A nanobody against an M67 family metallopeptidase

The target is an M67 family metallopeptidase from Bacillaceae, or possibly one domain of it. The site combines hydrophobic side chains from helices and strands with neighbouring loops and several glutamates. The binder is a 126-residue nanobody. All structures and changes in binding described here are computed, not measured.

Target sequence: MEKEKAAAVKADKFKLKQAQLVMTSHTYQSIVNHCKMELPLEACGILSGKNGTICSIWPMKNMDYSEVSFSMSVHDIEKVFHLIEAKQEQLLAIYHSHPTAPAIPSPGDIKYHNYPELSYIIVSLKNRKPDVRAYKIVSKQVSPLVIKQID

Starting nanobody: EVQLVESGGGLVQPGGSLRLSCAASGFTFKFYAMYWVRQAPGKGLEWVATISSGGRYTYYVDSVKGRFTISRDNAKKSLYLQMNSLRAEDTAVYYCARRLPFSNGPFSDVDSIDYRGQGTLVTVSS

Predicted starting complex, target first:
């Protein structure tokens, strides 16, 4: 009984630790600001960092030119990937905005997301106060992450 | 300048094994999800397997599950397909392909597969 209880507690702590996405407050604000600047279109971008902490933002042109979808050109993605490597950072997340929808993955977000190692950040601008949510999407299964801002 | 060069195909009897390789150059291989696709004679392209950029997640078409294993070596910029228990219906030209990343809508059809090589022919025949 005591071993089973200790194992359950360890498993719960391990799951809680994996349920977080850590980023700098500056990066958090930069994501929100970029998403507001692109209204009424969906904004999108790439996030990188060190030791699992997001600290760099790479705003991207939405090649769909759309209020309800996004895409990034391979040419622009490759340039950003080279810059991430040059900074000795890790590719950690992508983000996009929902100008008029809640911060919940749409069917398209789930269907077309094939980078399960990356975190998926959605910024809703539906309401006056931006709603920023993060997820893992693995095999079309959506798991929420808690965003923890630091410094 | 993106190059994907497939190798390892050949003639094999049913039940046999082959290992396909794909050498990648001209892009930041480790950040891209990669595919194996195949084209049987007189048919369209069929998706076979996917591997995530870090290699942690793999996916297969039902007809090859348990027989094929996709893998990658990011340090060597190489993609692999181990094919076991081969069947006549596995006969095809096999291509490695780079997936176009980061989209969520109909204007960004995720079935757009960026492949550069000539493929490698696998023939399964008695």

Numbering runs sequentially along each chain, not by an antibody scheme. In the starting model, CDR1 lies against the target helix bearing Glu78, Phe81 and Glu85, and CDR2 gathers around target Glu117. CDR3 reaches the hydrophobic residues around target Ile77 and Tyr115.

The first trial is F102R, in CDR3, and taken alone it is predicted to leave binding about as tight as at the start. Binder Phe102 sits among target Ile46, Met72, Ile77, Phe81, Ile94, Tyr115 and Leu118. The arginine finds other target partners: it forms a salt bridge with Asp109, hydrogen bonds to Tyr120 and the Phe70 backbone, and leans on Tyr112. These polar contacts may compensate for the lost hydrophobic ones. The edit is not kept.

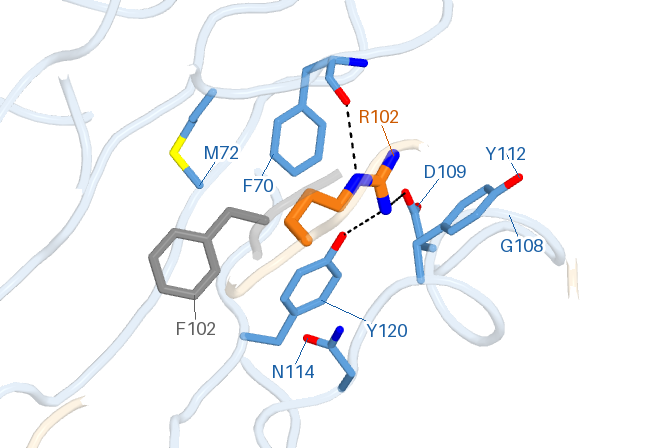
F102R near target Phe70, Asp109, Tyr112 and Tyr120, with the old side chain gray, the new one orange and target residues blue. Here and below, any dashes link polar atoms that lie close in one sampled model; the text goes by what most predictions agree on, which may be fewer bonds.

Bearing Y32K/N104W, the binder is predicted to bind far less strongly. Binder Tyr32 had touched target Phe81 and hydrogen bonded to Glu78, while binder Asn104 had hydrogen bonded to target His96, Asp109 and the Phe70 backbone. The variant cannot be placed reliably on the target, so there are no new contacts to interpret, and neither edit can be singled out. The starting design stays.

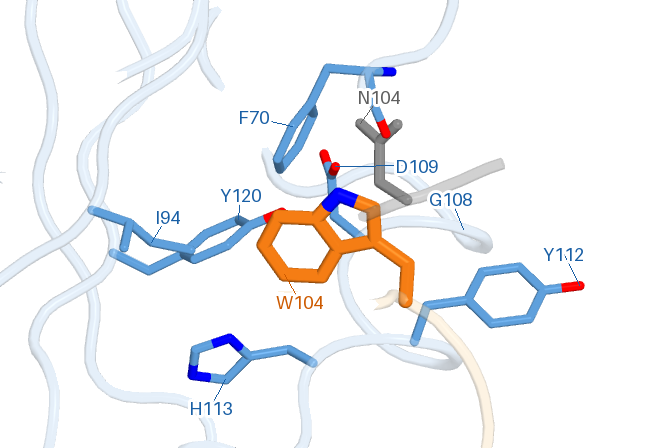
N104W, with the variant laid onto the earlier pose, near target Phe70, Asp109 and Tyr112.

The model says that N104R by itself strengthens the interface. The asparagine's hydrogen bonds disappear, and the arginine rests against target Tyr112. Binder Pro101 gains contact with target Val74 and Phe81, binder Phe31 trades target Glu85 for Ile84, and binder Lys30 loses its salt bridge to that glutamate. Arginine can lie favourably against an aromatic ring, but the benefit may also come from this wider shift toward hydrophobic packing. N104R is carried forward.

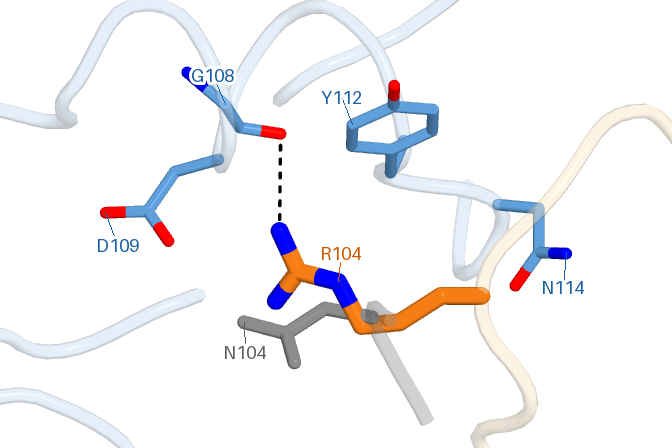
N104R, with the old binder laid onto the new pose, near target Asp109, Tyr112 and Asn114.

With P101I, computed binding is far weaker than for the best design so far. The CDR3 proline had fitted against target Val74, Ile77 and Phe81, whereas isoleucine only grazes Tyr115. Binder Ser103 and Phe107 lose target Asn114, and binder Arg104 now pairs with target Glu42. Such scattered changes suggest that the proline ring holds the loop in a shape that hydrophobicity alone cannot preserve. Proline stays.

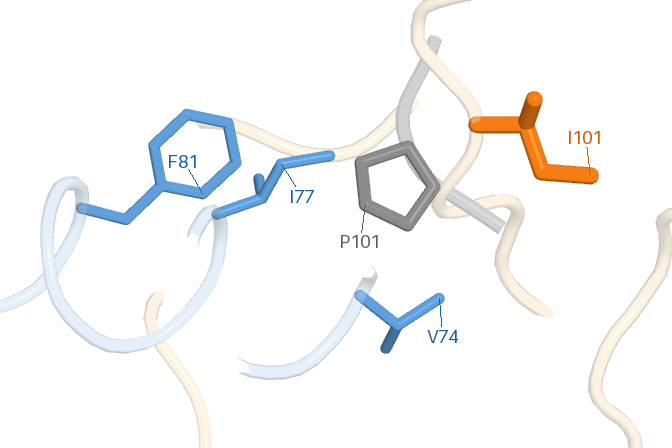
P101I beside target Val74, Ile77 and Phe81.

The R56G variant is expected to bind about as well as the best design so far. This CDR2 arginine lies against target Glu117 and hydrogen bonds to it through the backbone. Glycine gives up the packing but retains the bond, so the side chain appears dispensable. The edit is not adopted here.

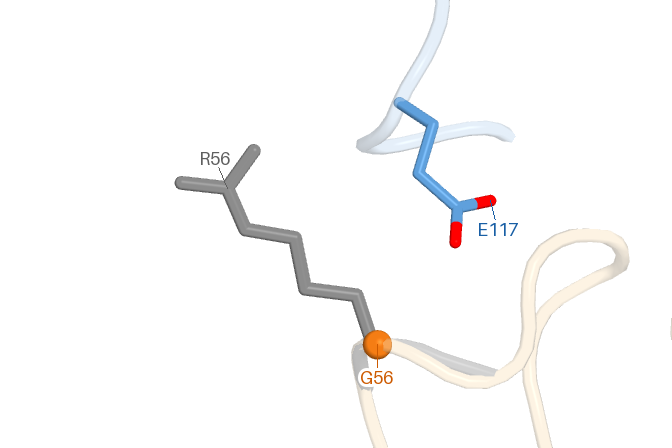
R56G beside target Glu117.

The T28V/G105Y variant is a stronger predicted binder than the best design so far. In CDR1, valine loses the threonine's hydrogen bonds to target Glu78, keeps contact with Phe81 and His82, and adds Glu85. Target Glu78 also parts from binder Tyr32 and forms a salt bridge with binder Arg98. In CDR3, the new Tyr105 only brushes target Tyr112, while binder Arg104 gains a hydrogen bond to the target Phe70 backbone. Nonpolar packing on the helix and the new ion pair could explain the gain, but neither edit is isolated. Both are carried forward.

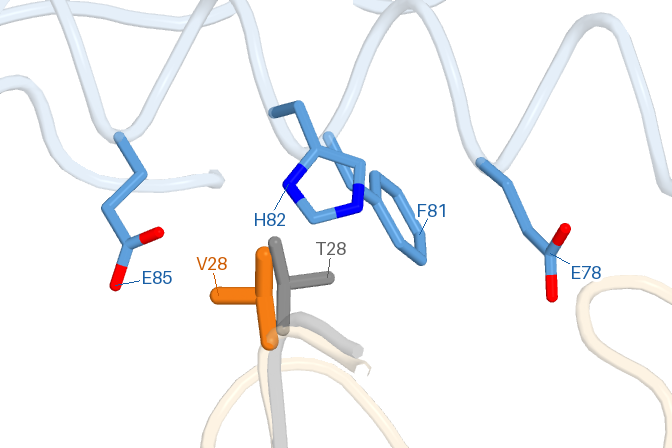
T28V beside target Glu78, Phe81, His82 and Glu85.

Taken together, F31Q/R56Q/Y59N/R98Y are predicted to loosen binding greatly. Binder Gln31 still meets target Phe81 and Leu91 but loses Ile84 and the backbone hydrogen bond to Tyr115. Binder Gln56 scarcely reaches target Glu117, and position 59 gives up an already marginal contact. Binder Tyr98 makes no lasting contact in place of the salt bridge to target Glu78. That lost ion pair is a plausible cost, though it cannot be separated from the other changes. None is kept.

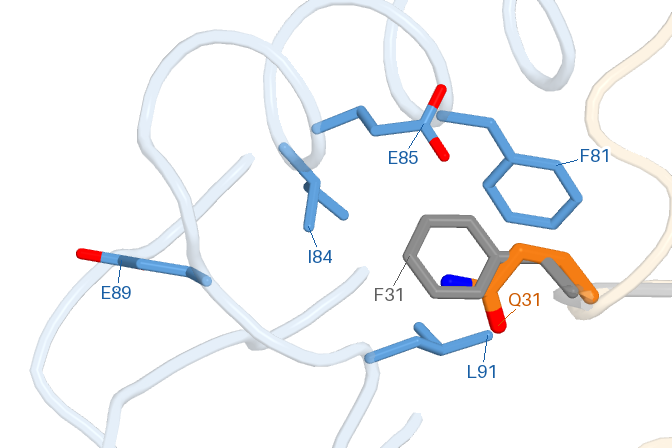
F31Q near target Phe81, Ile84 and Leu91.

Bearing F31E/G55V/R99T/F102Y, the binder is modelled as binding far less strongly. Binder Tyr102 leaves the hydrophobic cluster that phenylalanine occupied and makes only glancing contacts, perhaps because its hydroxyl is costly to bury. Binder Glu31 loses target Ile84 and brings negative charge toward an acidic helix. Position 99 exchanges target Asn114 for a backbone hydrogen bond to Tyr115. Binder Val55 keeps its backbone bond to target Glu117, although binder Ser53 loses its bonds there. Any of these could contribute, and the set is dropped.

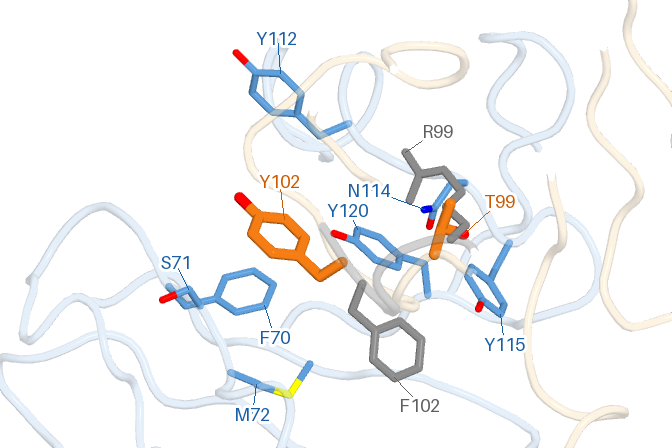
F102Y and R99T near target Met72, Tyr112, Asn114 and Tyr115.

The model says that F107I leaves the strength of the interface about the same. Neither phenylalanine nor isoleucine at this CDR3 position holds a stable contact with the target in this background, which fits the outcome. The best design so far is unchanged.

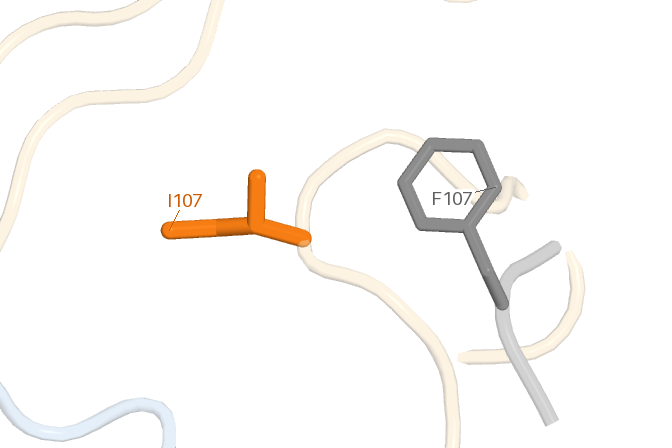
F107I, with the old binder laid onto the new pose and no target residue close enough to draw.

For D111R, computed binding is about as strong as for the best design so far. Added positive charge might seem to suit a site rich in glutamate, but this CDR3 residue does not consistently reach the target in either form. Elsewhere, binder Ser52 gains packing against target Glu117 while binder Ser53 loses its hydrogen bonds to it. The edit is not kept.

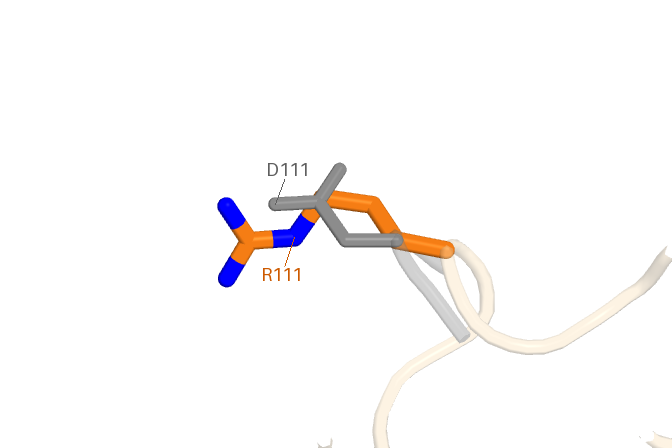
D111R, with no target residue close enough to draw.

The R56G/L100I/F107I/S112A variant is expected to bind more avidly than the best design so far. Binder Gly56 keeps the backbone bond to target Glu117, and binder Ile100 touches target Val74 as leucine did. Binder Ile107 now reaches target Asn114, while binder Ala112, like the serine before it, stays off the interface. Binder Ser53 trades hydrogen bonds with target Glu117 for packing against Tyr115. R56G and F107I were each neutral alone, so the gain presumably involves the other edits or the combination, perhaps through the shape of CDR3. The contacts do not settle which. All four are carried forward.

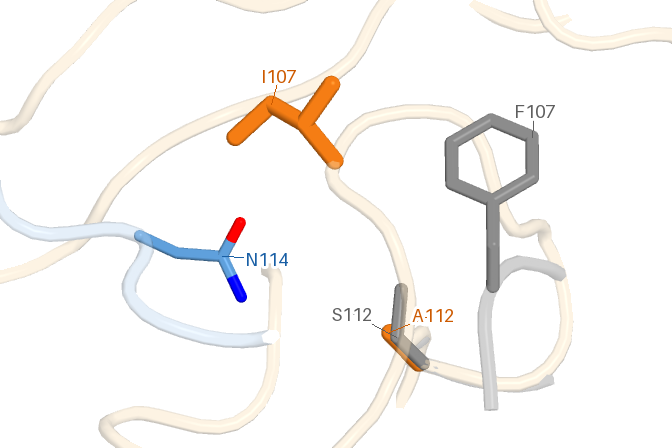
F107I and S112A, with the old binder laid onto the new pose and target Asn114 drawn.

The G54R variant is no different from the best design so far in predicted binding. The CDR2 arginine preserves glycine's backbone hydrogen bond to target Glu117, lies against that residue and adds a hydrogen bond to the target Leu91 backbone. The cost of ordering and desolvating a long side chain may cancel these additions. Glycine stays.

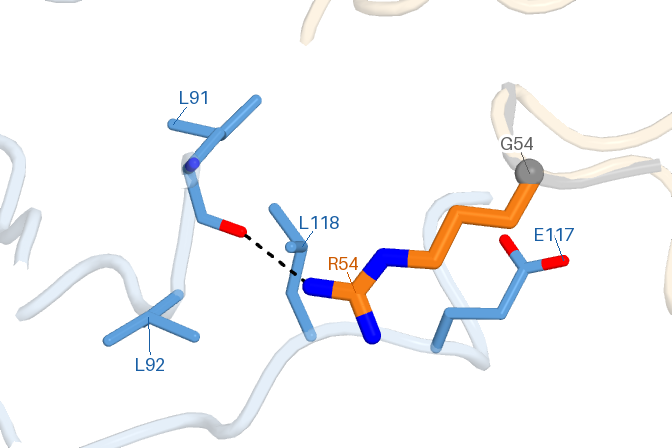
G54R near target Leu91, Glu117 and Leu118.

Taken alone, F31N may well leave binding just as tight, according to the prediction. Asparagine retains target Phe81 and Leu91 but loses Ile84 and the backbone bond to Tyr115. Binder Lys30 regains its salt bridge with target Glu85, possibly compensating. An aromatic ring thus seems unnecessary here, which cautions against blaming position 31 alone for the earlier losses with glutamine and glutamate. The edit is not kept.

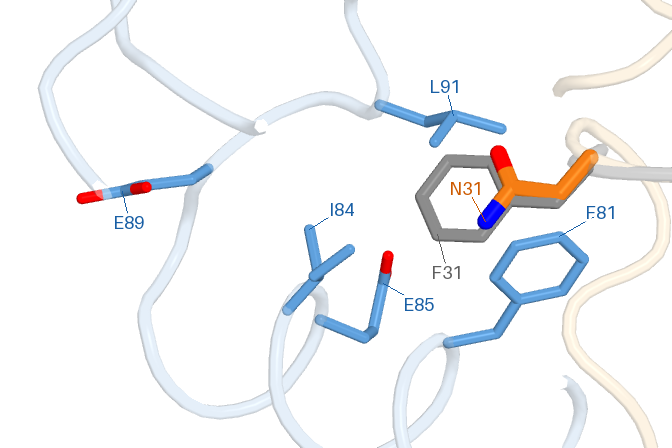
F31N near target Phe81, Ile84, Glu85 and Leu91.

Bearing S53K/I107L, the binder has essentially unchanged predicted affinity. Where binder Ser53 touched target Tyr115, lysine also reaches Leu91, Glu117 and Leu118. However, binder Gly55 and Gly56 lose their backbone bonds to target Glu117, so broader packing may be offset by poorer hydrogen bonding. Binder Leu107 meets target Asn114 as isoleucine did. Neither edit is kept.

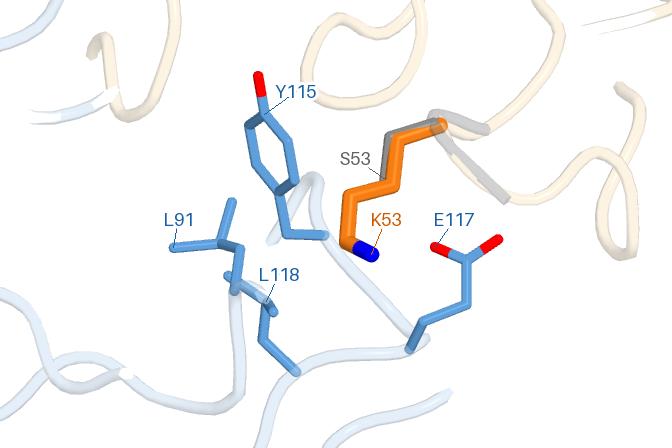
S53K near target Leu91, Tyr115, Glu117 and Leu118.

The model says that K30S/Y32S/R99V/R104N weakens the interface. Binder position 30 has no persistent contact before or after. The other edits shorten side chains that had rested on the target: binder Tyr32 on target Phe81, binder Arg99 on target Asn114, and binder Arg104 on target Tyr112. Their replacements only skim the surface, and the restored asparagine does not recover its original hydrogen bonds. Lost packing is a likely cause, though no single edit can be blamed. The set is dropped.

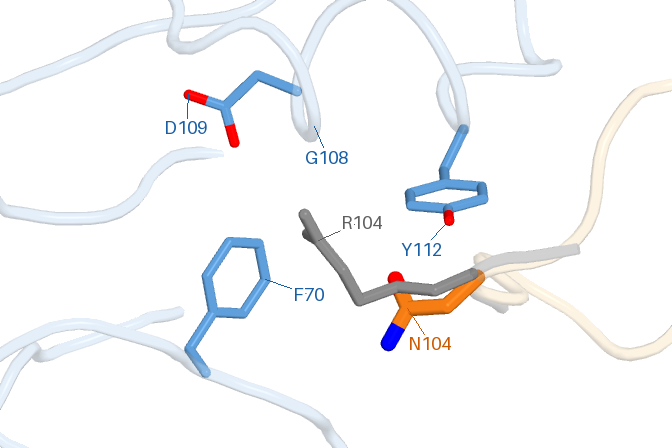
R104N near target Phe70, Asp109 and Tyr112.

The best design overall carries T28V/R56G/L100I/N104R/G105Y/F107I/S112A. It is predicted to bind far better than the starting nanobody, and its interface is modelled with confidence.

Final nanobody: EVQLVESGGGLVQPGGSLRLSCAASGFVFKFYAMYWVRQAPGKGLEWVATISSGGGYTYYVDSVKGRFTISRDNAKKSLYLQMNSLRAEDTAVYYCARRIPFSRYPISDVDAIDYRGQGTLVTVSS

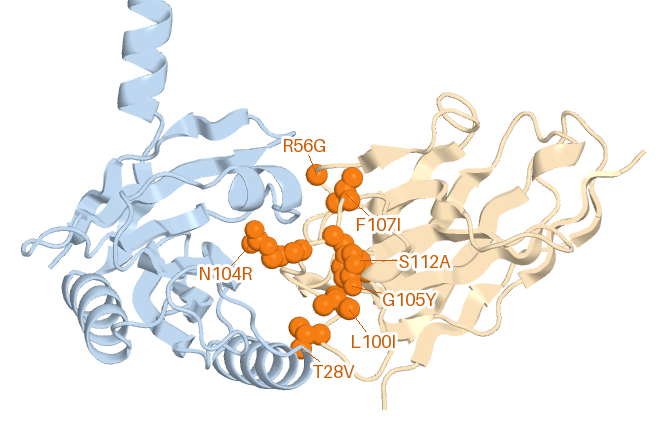
The final complex, with the target pale blue, the binder pale orange and side chains that differ from the start shown as orange spheres.

The predictions favour a binder whose CDR3 covers the hydrophobic patch around target Ile77, Phe81 and Tyr115, with proline at binder position 101 and phenylalanine at 102. Arginine at 102 is tolerated through different contacts but brings no gain. Around this core, they favour an aliphatic residue at 100 against target Val74 and arginine at 104 against target Tyr112, with binder Arg99, Tyr105 and an aliphatic residue at 107 meeting target Asn114.

Along the target helix, the favoured arrangement has binder Val28 and Tyr32 against target Phe81 and binder Arg98 paired with target Glu78, although that evidence comes from combined edits. Binder position 31 accepts phenylalanine or asparagine. CDR2 holds target Glu117 largely through its backbone, so glycines suffice at 54 to 56, and long basic side chains at 53, 54 or 56 show no predicted advantage.

The clearest thing to avoid is exchanging binder Pro101 for isoleucine. The predictions also disfavour the combinations that replace binder Tyr32, remove the Arg98 salt bridge or draw residue 102 out of the hydrophobic patch without giving it new partners.